The target was a phage tail assembly protein from Francisella, possibly a single domain of it: MNVEKIELRDEVELLDGKKTKTLELREPTRADLAAVHRVAKTDIAREDAMIIRLSGISQESLDNMPICDNNKVVYALEKMGAFDYDPKS

The starting design was an antibody Fv with heavy and light variable domains: VH: QVQLVESGGGLVQPGGSLRLSCAASGFDFSFNKMSWVRQAPGKGLEWVSAITSDGDETYYADSVKGRFTISRDNSKNTLYLQMNSLRAEDTAVYYCARARGFSIEHAYFDVWGQGTLVTVSS VL: QSALTQPASVSGSPGQSITISCTGTSSDDDFGEFVSWYQQHPGKAPKLMIYGIDLRASGVSNRFSGSKSGNTASLTISGLQAGDEADYYCSSFSSSLSQIVFGTGTKVEIK

Backbone model:
């Protein structure tokens, strides 16, 4: 079970009410990708949906996230292949 | 095996039109952004257009805006490029590419077709 | 259209390391946060080598590495081999043009 840990500059709130500066993203699954495509129509909305699903971050914390922290999160998603639905060559 | 196969290239006169197709196989086409990239003979790569996985957003290079239309049919696993008002400078090999990344701003192209040649001359 | 400038050619001897630069114009708007690199042999389609600045594509040798500092990204090829002779292109998103752009291209020569 792979988890990417991201050290943020600013504190965020999780959906369970906990606050943290270390955001953890679990490994995405095929089901995660399918779910975000069902509920979101734009690339930005899909990015948000995936980040929330993998980390449990609140939408408000994500909306207020500084660009420097957001870039760390996006890099982690790319590293994990979060939108690589087809595990091929 | 992941594969992209372009077709529809050919010789056309200035002001003419062509429609390119790209047949995709070996992956779930409907979950992937797609792009067209062209290369004039002896020249570098030039990005042309991109489209989101469900077709809700389309993007164009300034050089083709208003003349080219990207589209897709997810039921047929096919990407299209309608090219109108063609000019000599549109002469190029046109590549179909699968675009990865969350958004157009982070896109990279991990699968490419072999290209189809479009020649615009009188 | 190219907002990203690369040297026209770079050469090296077998076994050496070389670095290809990719530099935006004087504006940060011409070079996005992430960069990707493509290799193209004559008559062939491009092949993704590096994405996300420094992430290697599947099956790409660890002899290829990427980096970015300020308005310049770099591709380094260590242990040069004959098969590395090709054209190399960087790519990023240009905010000023509101589009994806490719660099001007670099021919790598083995001498």
């Amino acid at each position: 079970m792979n988890v990417e840990k991201i050290e943020l500059r600013d504190e965020v709130e999780l959906l369970d009410g906990k606050k943290t500066k270390t955001l953890e993203l679990r490994e995405p699954t095929r089901a995660d990708l399918a779910a975000v495509h069902r509920v979101a129509k734009t690339d930005i909305a899909r990015e948000d949906a995936m980040i929330i699903r993998l980390s449990g971050i609140s939408q408000e914390s994500l909306d207020n996230m500084p660009i420097c922290d957001n870039n760390k999160v996006v890099y982690a998603l790319e590293k994990m292949g979060a939108f690589d639905y087809d595990p091929k060559s | 095996q992941v594969q992209l196969v372009e077709s529809g290239g050919g010789l056309v006169q200035p002001g003419g039109s062509l429609r390119l197709s790209c047949a995709a196989s070996g992956f779930d086409f409907s979950f992937n952004k797609m792009s067209w990239v062209r290369q004039a003979p002896g020249k570098g790569l030039e990005w042309v257009s991109a489209i989101t996985s469900d077709g809700d957003e389309t993007y164009y290079a300034d050089s083709v805006k208003g003349r080219f239309t990207i589209s897709r049919d997810n039921s047929k696993n096919t990407l299209y490029l309608q090219m109108n008002s063609l000019r000599a400078e549109d002469t190029a090999v046109y590549y179909c590419a699968r675009a990865r990344g969350f958004s157009i701003e982070h896109a990279y192209f991990d699968v490419w077709g072999q290209g189809t040649l479009v020649t615009v001359s009188s | 259209q190219s907002a990203l400038t690369q040297p026209a050619s770079v050469s090296g001897s077998p076994g050496q390391s070389i670095t290809i630069s990719c530099t935006g114009t004087s504006s940060d708007d011409d070079f996005g946060e992430f960069v990707s690199w493509y290799q193209q042999h004559p008559g062939k389609a491009p092949k993704l080598m590096i994405y996300g600045i420094d992430l290697r594509a599947s099956g790409v040798s660890n002899r290829f590495s990427g980096s970015k500092s300020g308005n310049t990204a770099s591709l380094t090829i260590s242990g040069l081999q004959a098969g590395d002779e090709a054209d190399y292109y960087c790519s990023s998103f240009s905010s000023s043009l509101s589009q994806i752009v490719f660099g001007t291209g670099t021919k790598v020569e083995i001498k």

The site was largely helical. It combined a hydrophobic patch around target Val74, Leu77 and Phe83 with charged residues, including target Asp43, Arg46, Glu78, Asp84 and Asp86. Heavy Phe102 lay against the patch, the heavy CDR-H2 loop faced target Asp43 and Arg46, and the light chain met the helix bearing target Tyr75. Residues are numbered sequentially along each chain, not by an antibody convention. All structures and changes in binding were computed predictions, with nothing measured at the bench.

## Candidate 1: heavy position 108

Heavy Tyr108Phe left predicted binding about the same and was not kept. The tyrosine had only grazed target Glu78, whereas the ring without its hydroxyl rested against target Phe83. Heavy Phe102 also extended its contacts, but heavy Asp28 lost its hold on target Tyr85 and Asp86, so gains and losses may have cancelled.

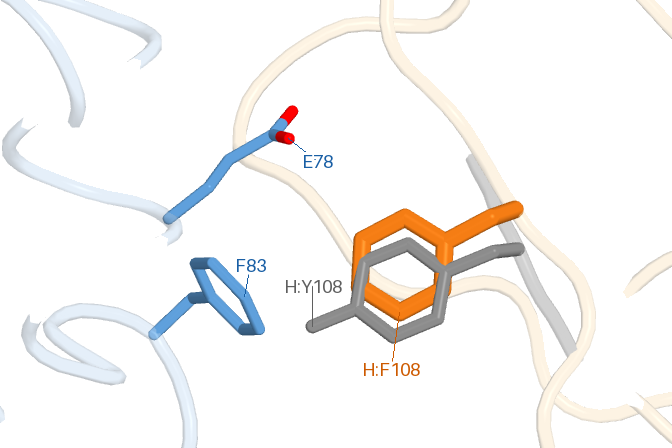
Heavy Tyr108Phe is shown with the old side chain in gray, the new one in orange, and target Glu78 and Phe83 in blue. In every panel, a dashed line is a polar contact in that particular model; some don't hold up in repeat predictions, and the text doesn't count them.

## Candidate 2: heavy position 57

With heavy Glu57Gly, predicted affinity hardly moved, and the starting design stayed in place. The glutamate had sat near the like charge of target Asp43, and glycine made no lasting contact. Any relief may have been offset by a new acidic pairing, between heavy Asp110 and target Asp84.

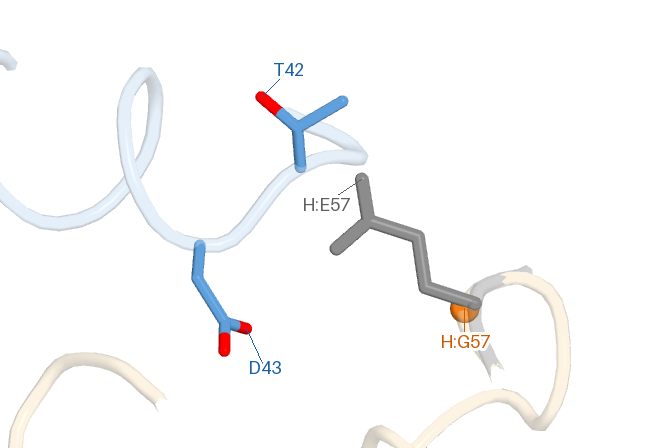
Heavy Glu57Gly is shown with target Thr42 and Asp43.

## Candidate 3: heavy position 56

Heavy Asp56Asn came out level in the prediction and was set aside. Acid and amide alike only brushed target Lys41, which suggested that charge mattered little on so short a side chain here.

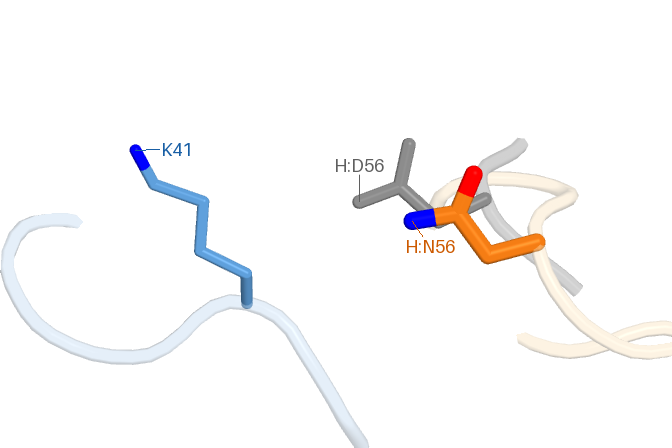
Heavy Asp56Asn appears with target Lys41.

## Candidate 4: heavy 102 and light 34

The pair heavy Phe102Tyr/light Phe34Ile was predicted to bind far more weakly and was dropped. Heavy Phe102 had nestled among target Glu47, Val74, Leu77 and Phe83, while light Phe34 had covered target Val74 and Tyr75. The edited antibody could not be placed reliably, so its contacts were unknown. Burying a hydroxyl among hydrophobic groups or giving up a flat ring could each have been costly, but the candidate did not separate the two.

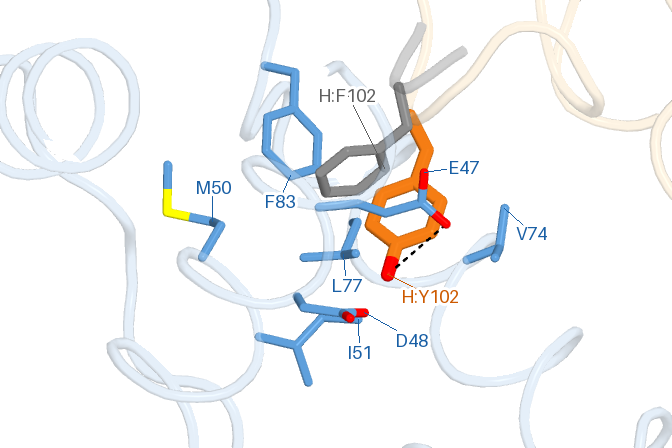
Heavy Phe102Tyr is drawn with target residues including Glu47, Val74, Leu77 and Phe83.

## Candidate 5: heavy position 28

Predicted affinity rose with heavy Asp28Ile, and this became the best design so far. The aspartate had touched target Tyr85 and made a backbone hydrogen bond to target Asp86, yet the isoleucine held no steady contact. The gains lay elsewhere: heavy Arg98 formed a salt bridge with target Asp86, heavy Ser53 bonded to target Asp43, and heavy Phe31 reached target Leu33. Removing a negative charge beside an acidic target loop may have let the neighboring residues settle more favorably.

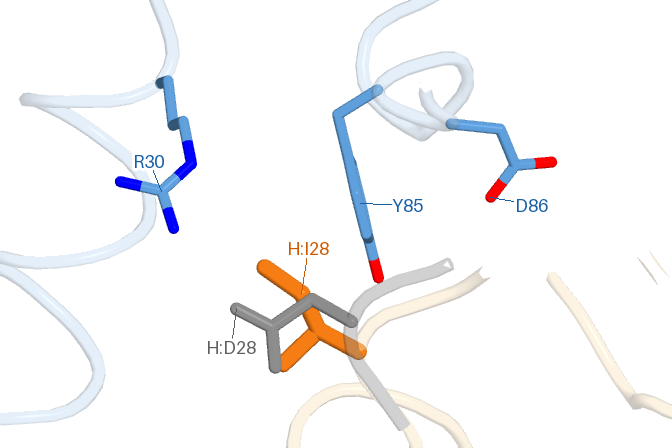
Heavy Asp28Ile is shown with target Arg30, Tyr85 and Asp86.

## Candidate 6: heavy 31 and light 54

Heavy Phe31Leu/light Asp54Glu came out far behind in the prediction and was discarded. Heavy Phe31 had spanned target Leu33, His37 and Tyr85, and light Asp54 had hydrogen-bonded to target Tyr75. No dependable arrangement of the new complex emerged. The missing ring, the longer acid or both could have spoiled the fit.

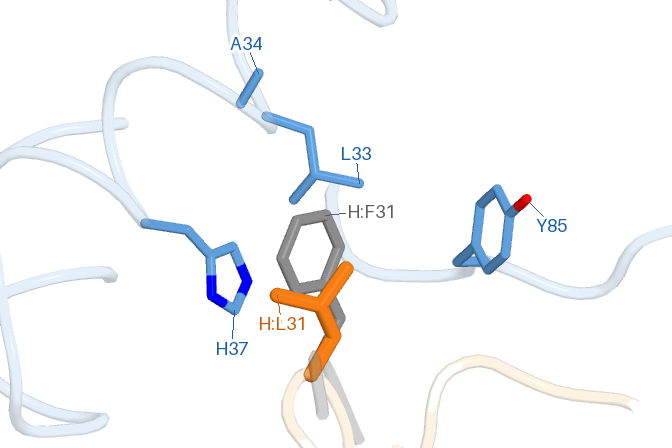
Heavy Phe31Leu appears with target Leu33, Ala34, His37 and Tyr85.

## Candidate 7: heavy position 53

Predicted binding was far weaker with heavy Ser53Arg, so the serine stayed. Its small hydroxyl had hydrogen-bonded to target Asp43 and Arg46. Arginine instead brought a positive charge close to target Arg46, and heavy Phe31 lost contact with target His37. Repulsion and crowding probably both contributed.

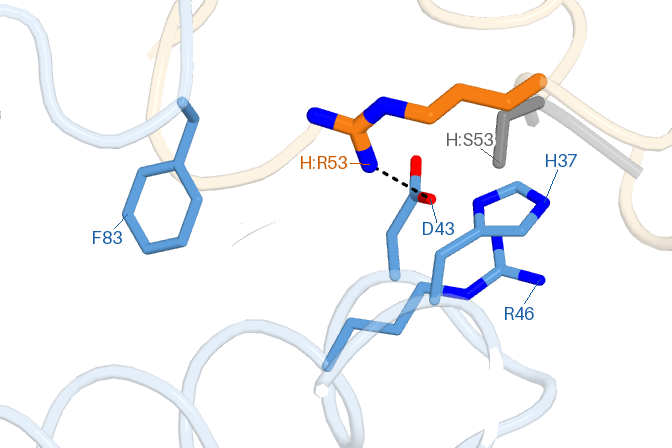
Heavy Ser53Arg is drawn with target His37, Asp43, Arg46 and Phe83.

## Candidate 8: heavy 27 and 52, light 55

With heavy Phe27Tyr/heavy Thr52Pro/light Leu55Gly, predicted affinity fell steeply, and none of the edits was kept. Heavy Phe27 had been peripheral, but heavy Thr52 had rested on target Asp43, and light Leu55 on target Tyr75, Glu78 and Lys79. The new complex was too uncertain to interpret. Proline may have distorted CDR-H2, and glycine removed a well-packed side chain, though neither could be singled out.

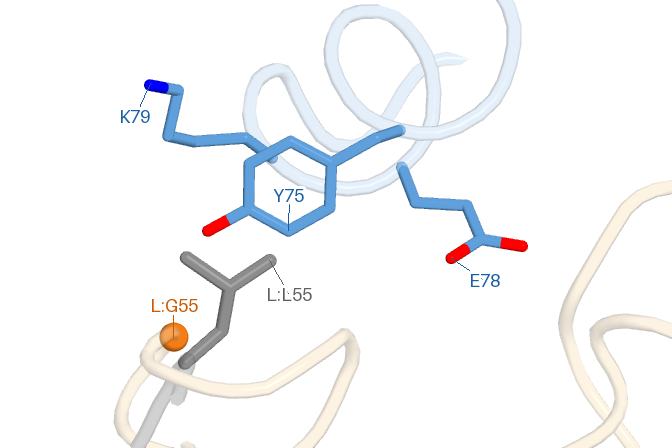
Light Leu55Gly is shown with target Tyr75, Glu78 and Lys79.

## Candidate 9: heavy 54 and 56

Heavy Asp54Met/Asp56Glu was predicted to bind more tightly, and both edits were carried forward. The methionine, like the aspartate before it, only skimmed target Lys41 and Arg46. Heavy Asp56 had scarcely reached target Thr42, whereas glutamate lay against it and hydrogen-bonded to the backbone of target Asp43, despite nearing that residue's negative charge. The extra reach offered a plausible explanation, although the methionine's share was not isolated.

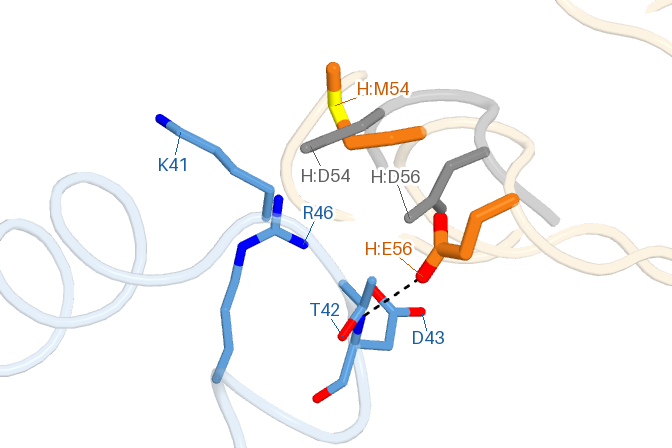
Heavy Asp56Glu and Asp54Met appear with target Lys41, Thr42, Asp43 and Arg46.

## Candidate 10: light 34, 51 and 52

Light Phe34Tyr/Tyr51Phe/Gly52Asn finished far behind the best design so far in the prediction and was dropped. Light Phe34 had covered target Val74, Tyr75 and Glu78; tyrosine kept only the valine contact and bonded to target Asn71. Light position 51 remained marginal, while light Asn52 bonded to target Glu78. Meanwhile, heavy Lys33 lost its salt bridge to target Glu47, and heavy His106 its hydrogen bond to target Asn71. The new polar contacts apparently did not repay what was displaced.

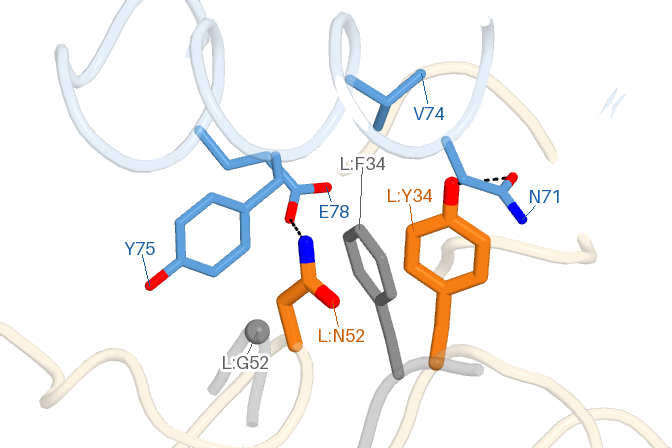
Light Phe34Tyr and Gly52Asn are drawn with target Asn71, Val74, Tyr75 and Glu78.

## Candidate 11: heavy 31 and 52, light 51

Heavy Phe31Tyr/heavy Thr52Ser/light Tyr51His came out ahead in the prediction and became the best design so far. Heavy Tyr31 kept the ring's contact with target His37 and added target Leu33, while heavy Ser52 drew back from target Asp43. Light His51 hydrogen-bonded to target Glu78, which the tyrosine had hardly reached. Heavy Tyr108 and the backbone of light Gly52 also engaged that glutamate. A closer fit around it may have helped, but the credit belonged to the edits as a group.

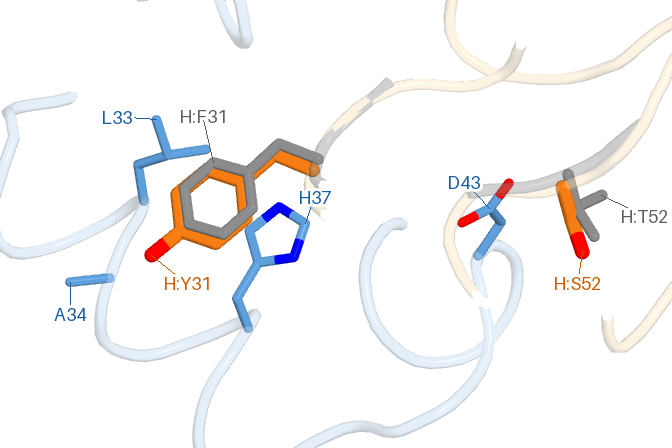
Heavy Phe31Tyr and Thr52Ser are shown with target Leu33, Ala34, His37 and Asp43.

## Candidate 12: heavy 27, 53 and 102

Predicted affinity fell with heavy Phe27Leu/Ser53Gln/Phe102Pro, which was not kept. Heavy position 27 stayed at the margin. Glutamine traded the serine's hydrogen bonds to target Asp43 for contacts with target His37 and Arg46, and heavy Glu56 lost its bond to the target backbone. Proline still touched target Glu47, Val74 and Phe83, but no longer Ile51 or Leu77. Shallower hydrophobic packing and a shifted CDR-H2 were both possible causes.

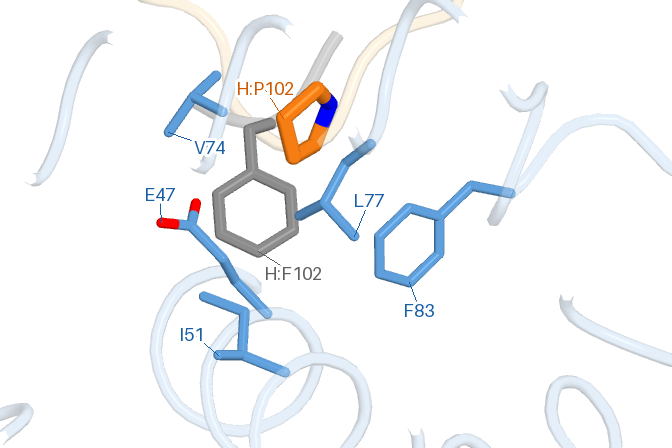
Heavy Phe102Pro appears with target Glu47, Ile51, Val74, Leu77 and Phe83.

## Candidate 13: heavy 30 and 31

Heavy Ser30Asn/Tyr31His made no appreciable difference to predicted binding and was set aside. Heavy position 30 lost only a glancing contact with target His37. The new histidine still lay against that residue, though it no longer reached target Leu33, suggesting that a smaller aromatic ring could serve here.

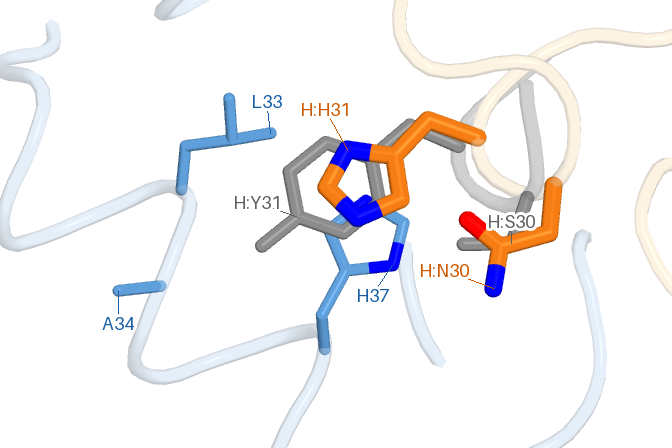
Heavy Tyr31His and Ser30Asn are drawn with target Leu33, Ala34 and His37.

## Candidate 14: light position 55

With light Leu55Gln, predicted affinity held steady, and the leucine was retained. It had lain across target Tyr75, Glu78 and Lys79. Glutamine preserved the packing against target Tyr75 and Lys79 and hydrogen-bonded to their backbones, but heavy Tyr108 and light Gly52 lost contacts with target Glu78. The exchange appeared roughly even.

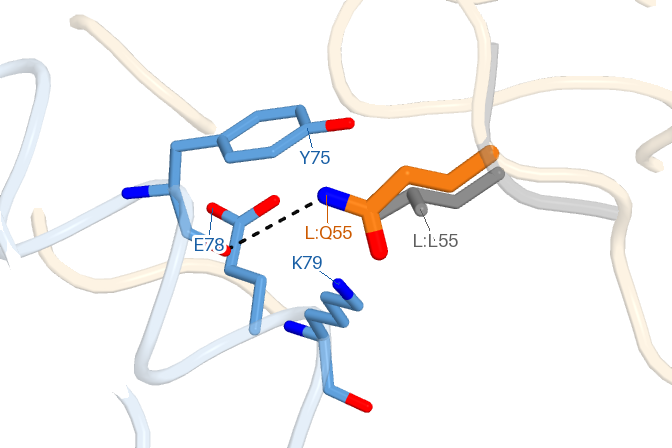
Light Leu55Gln is shown with target Tyr75, Glu78 and Lys79.

## Candidate 15: heavy 108 and light 54

Heavy Tyr108Val/light Asp54Ser was predicted to bind much more weakly and was discarded. Valine lost the tyrosine's contact with target Glu78, and serine did not reproduce the aspartate's hydrogen bond to target Tyr75. Heavy His106 and light Phe34 also lost contacts along that target helix. Shortening both side chains probably loosened the fit there, in unknown shares.

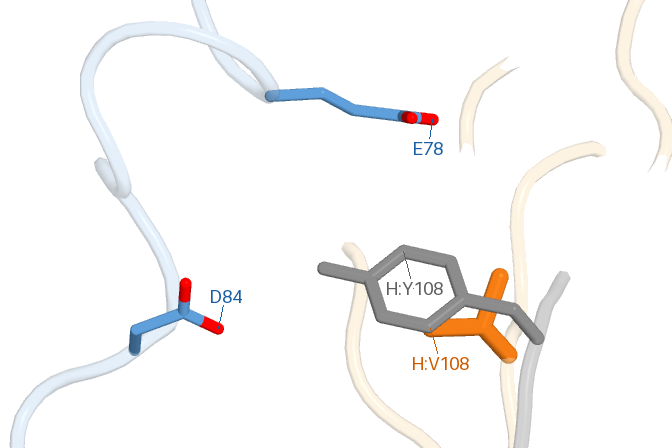
Heavy Tyr108Val appears with target Glu78 and Asp84.

## Candidate 16: heavy 103 and 105

Predicted binding was stronger with heavy Ser103Val/Glu105Gln, making it the best design so far. The serine had merely grazed target Glu47, whereas valine fitted against target Asp43, Ile44 and Glu47. Heavy position 105 had no lasting contact before or after. In CDR-H2, heavy Ser53 and Glu56 exchanged hydrogen bonds with target Asp43 for a hydrogen bond and a salt bridge, respectively, with target Arg46. The added nonpolar packing may have helped, as may removing a negative charge near an acidic surface.

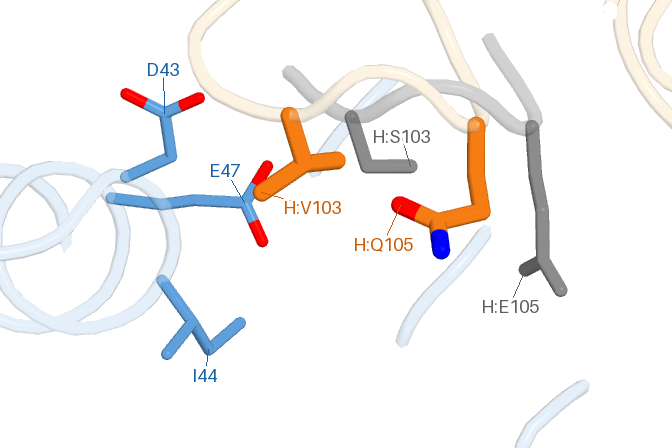
Heavy Ser103Val and Glu105Gln are drawn with target Asp43, Ile44 and Glu47.

## Candidate 17: light position 33

Light Glu33Gln came out about even in the prediction and was not adopted. Both side chains rested against target Asn71, so that contact seemed not to need a charge. Heavy Ser53 lost its hydrogen bond to target Arg46 without evident cost.

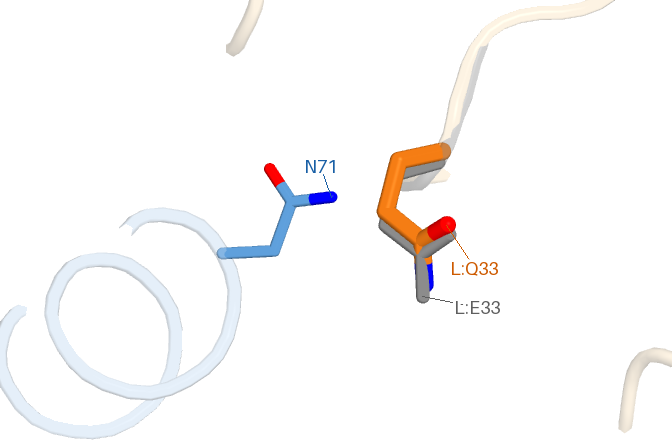
Light Glu33Gln is shown with target Asn71.

## Candidate 18: heavy position 53

Heavy Ser53Leu lowered predicted affinity, and the serine again stayed. Leucine replaced the hydrogen bond to target Arg46 with packing against target His37 and Arg46, while heavy Glu56 slipped off target Thr42. Since the previous candidate had lost the same bond harmlessly, bulk seemed the likelier cause, a reading consistent with the arginine and glutamine variants.

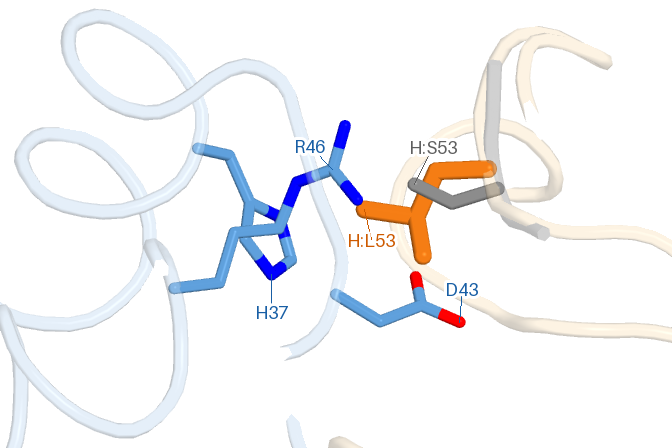
Heavy Ser53Leu appears with target His37, Asp43 and Arg46.

## The resulting design

The best design overall was candidate 16: VH: QVQLVESGGGLVQPGGSLRLSCAASGFIFSYNKMSWVRQAPGKGLEWVSAISSMGEETYYADSVKGRFTISRDNSKNTLYLQMNSLRAEDTAVYYCARARGFVIQHAYFDVWGQGTLVTVSS VL: QSALTQPASVSGSPGQSITISCTGTSSDDDFGEFVSWYQQHPGKAPKLMIHGIDLRASGVSNRFSGSKSGNTASLTISGLQAGDEADYYCSSFSSSLSQIVFGTGTKVEIK

It carried heavy Asp28Ile/Phe31Tyr/Thr52Ser/Asp54Met/Asp56Glu/Ser103Val/Glu105Gln and light Tyr51His, and was predicted to bind far more tightly than the starting design. Its interface was modelled with confidence, and heavy Ile28 now lay against target Tyr85 and Pro87.

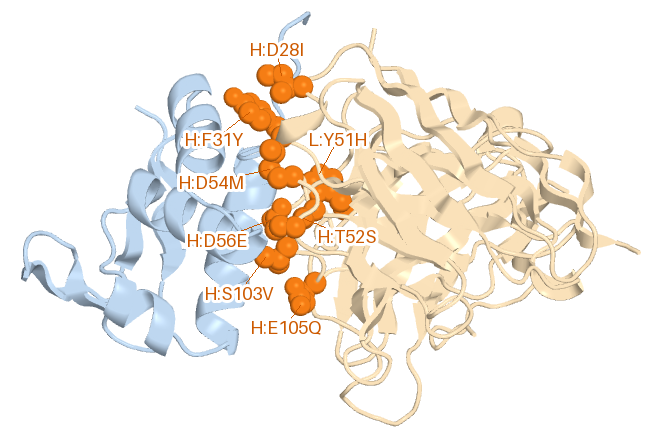
The whole final complex is shown with the target in pale blue, the binder in pale orange, and the side chains that differ from the start as orange spheres.

## What the predictions favored

At the center, the predictions favored nonpolar side chains: heavy Phe102 among target Val36, Met50, Leu77 and Phe83, with heavy Val103 against target Ile44. Aromatic rings suited heavy positions 31 and 108, with some freedom in the choice of ring. Along the target helix bearing Tyr75 and Glu78, the favored design combined packing from light Phe34 and Leu55 with hydrogen bonds from light His51 and Asp54. Glutamine served about equally at light position 55.

Around the charged rim, heavy Arg98 and Arg100 complemented the target's acidic loop at Asp84 and Asp86, and isoleucine was preferred to aspartate at nearby heavy position 28. Facing target Asp43 and Arg46, the favored arrangement was a small serine at heavy position 53 and a longer-reaching glutamate at heavy position 56.

The clearest thing to avoid was bulk at heavy position 53, especially with a positive charge. Replacing heavy Phe102, light Phe34 or light Asp54, removing the rings at heavy positions 31 and 108, or cutting light Leu55 to glycine also accompanied weaker predicted binding, although each was tried only alongside other edits. New hydrogen bonds did not reliably raise predicted affinity when they came at the expense of existing packing.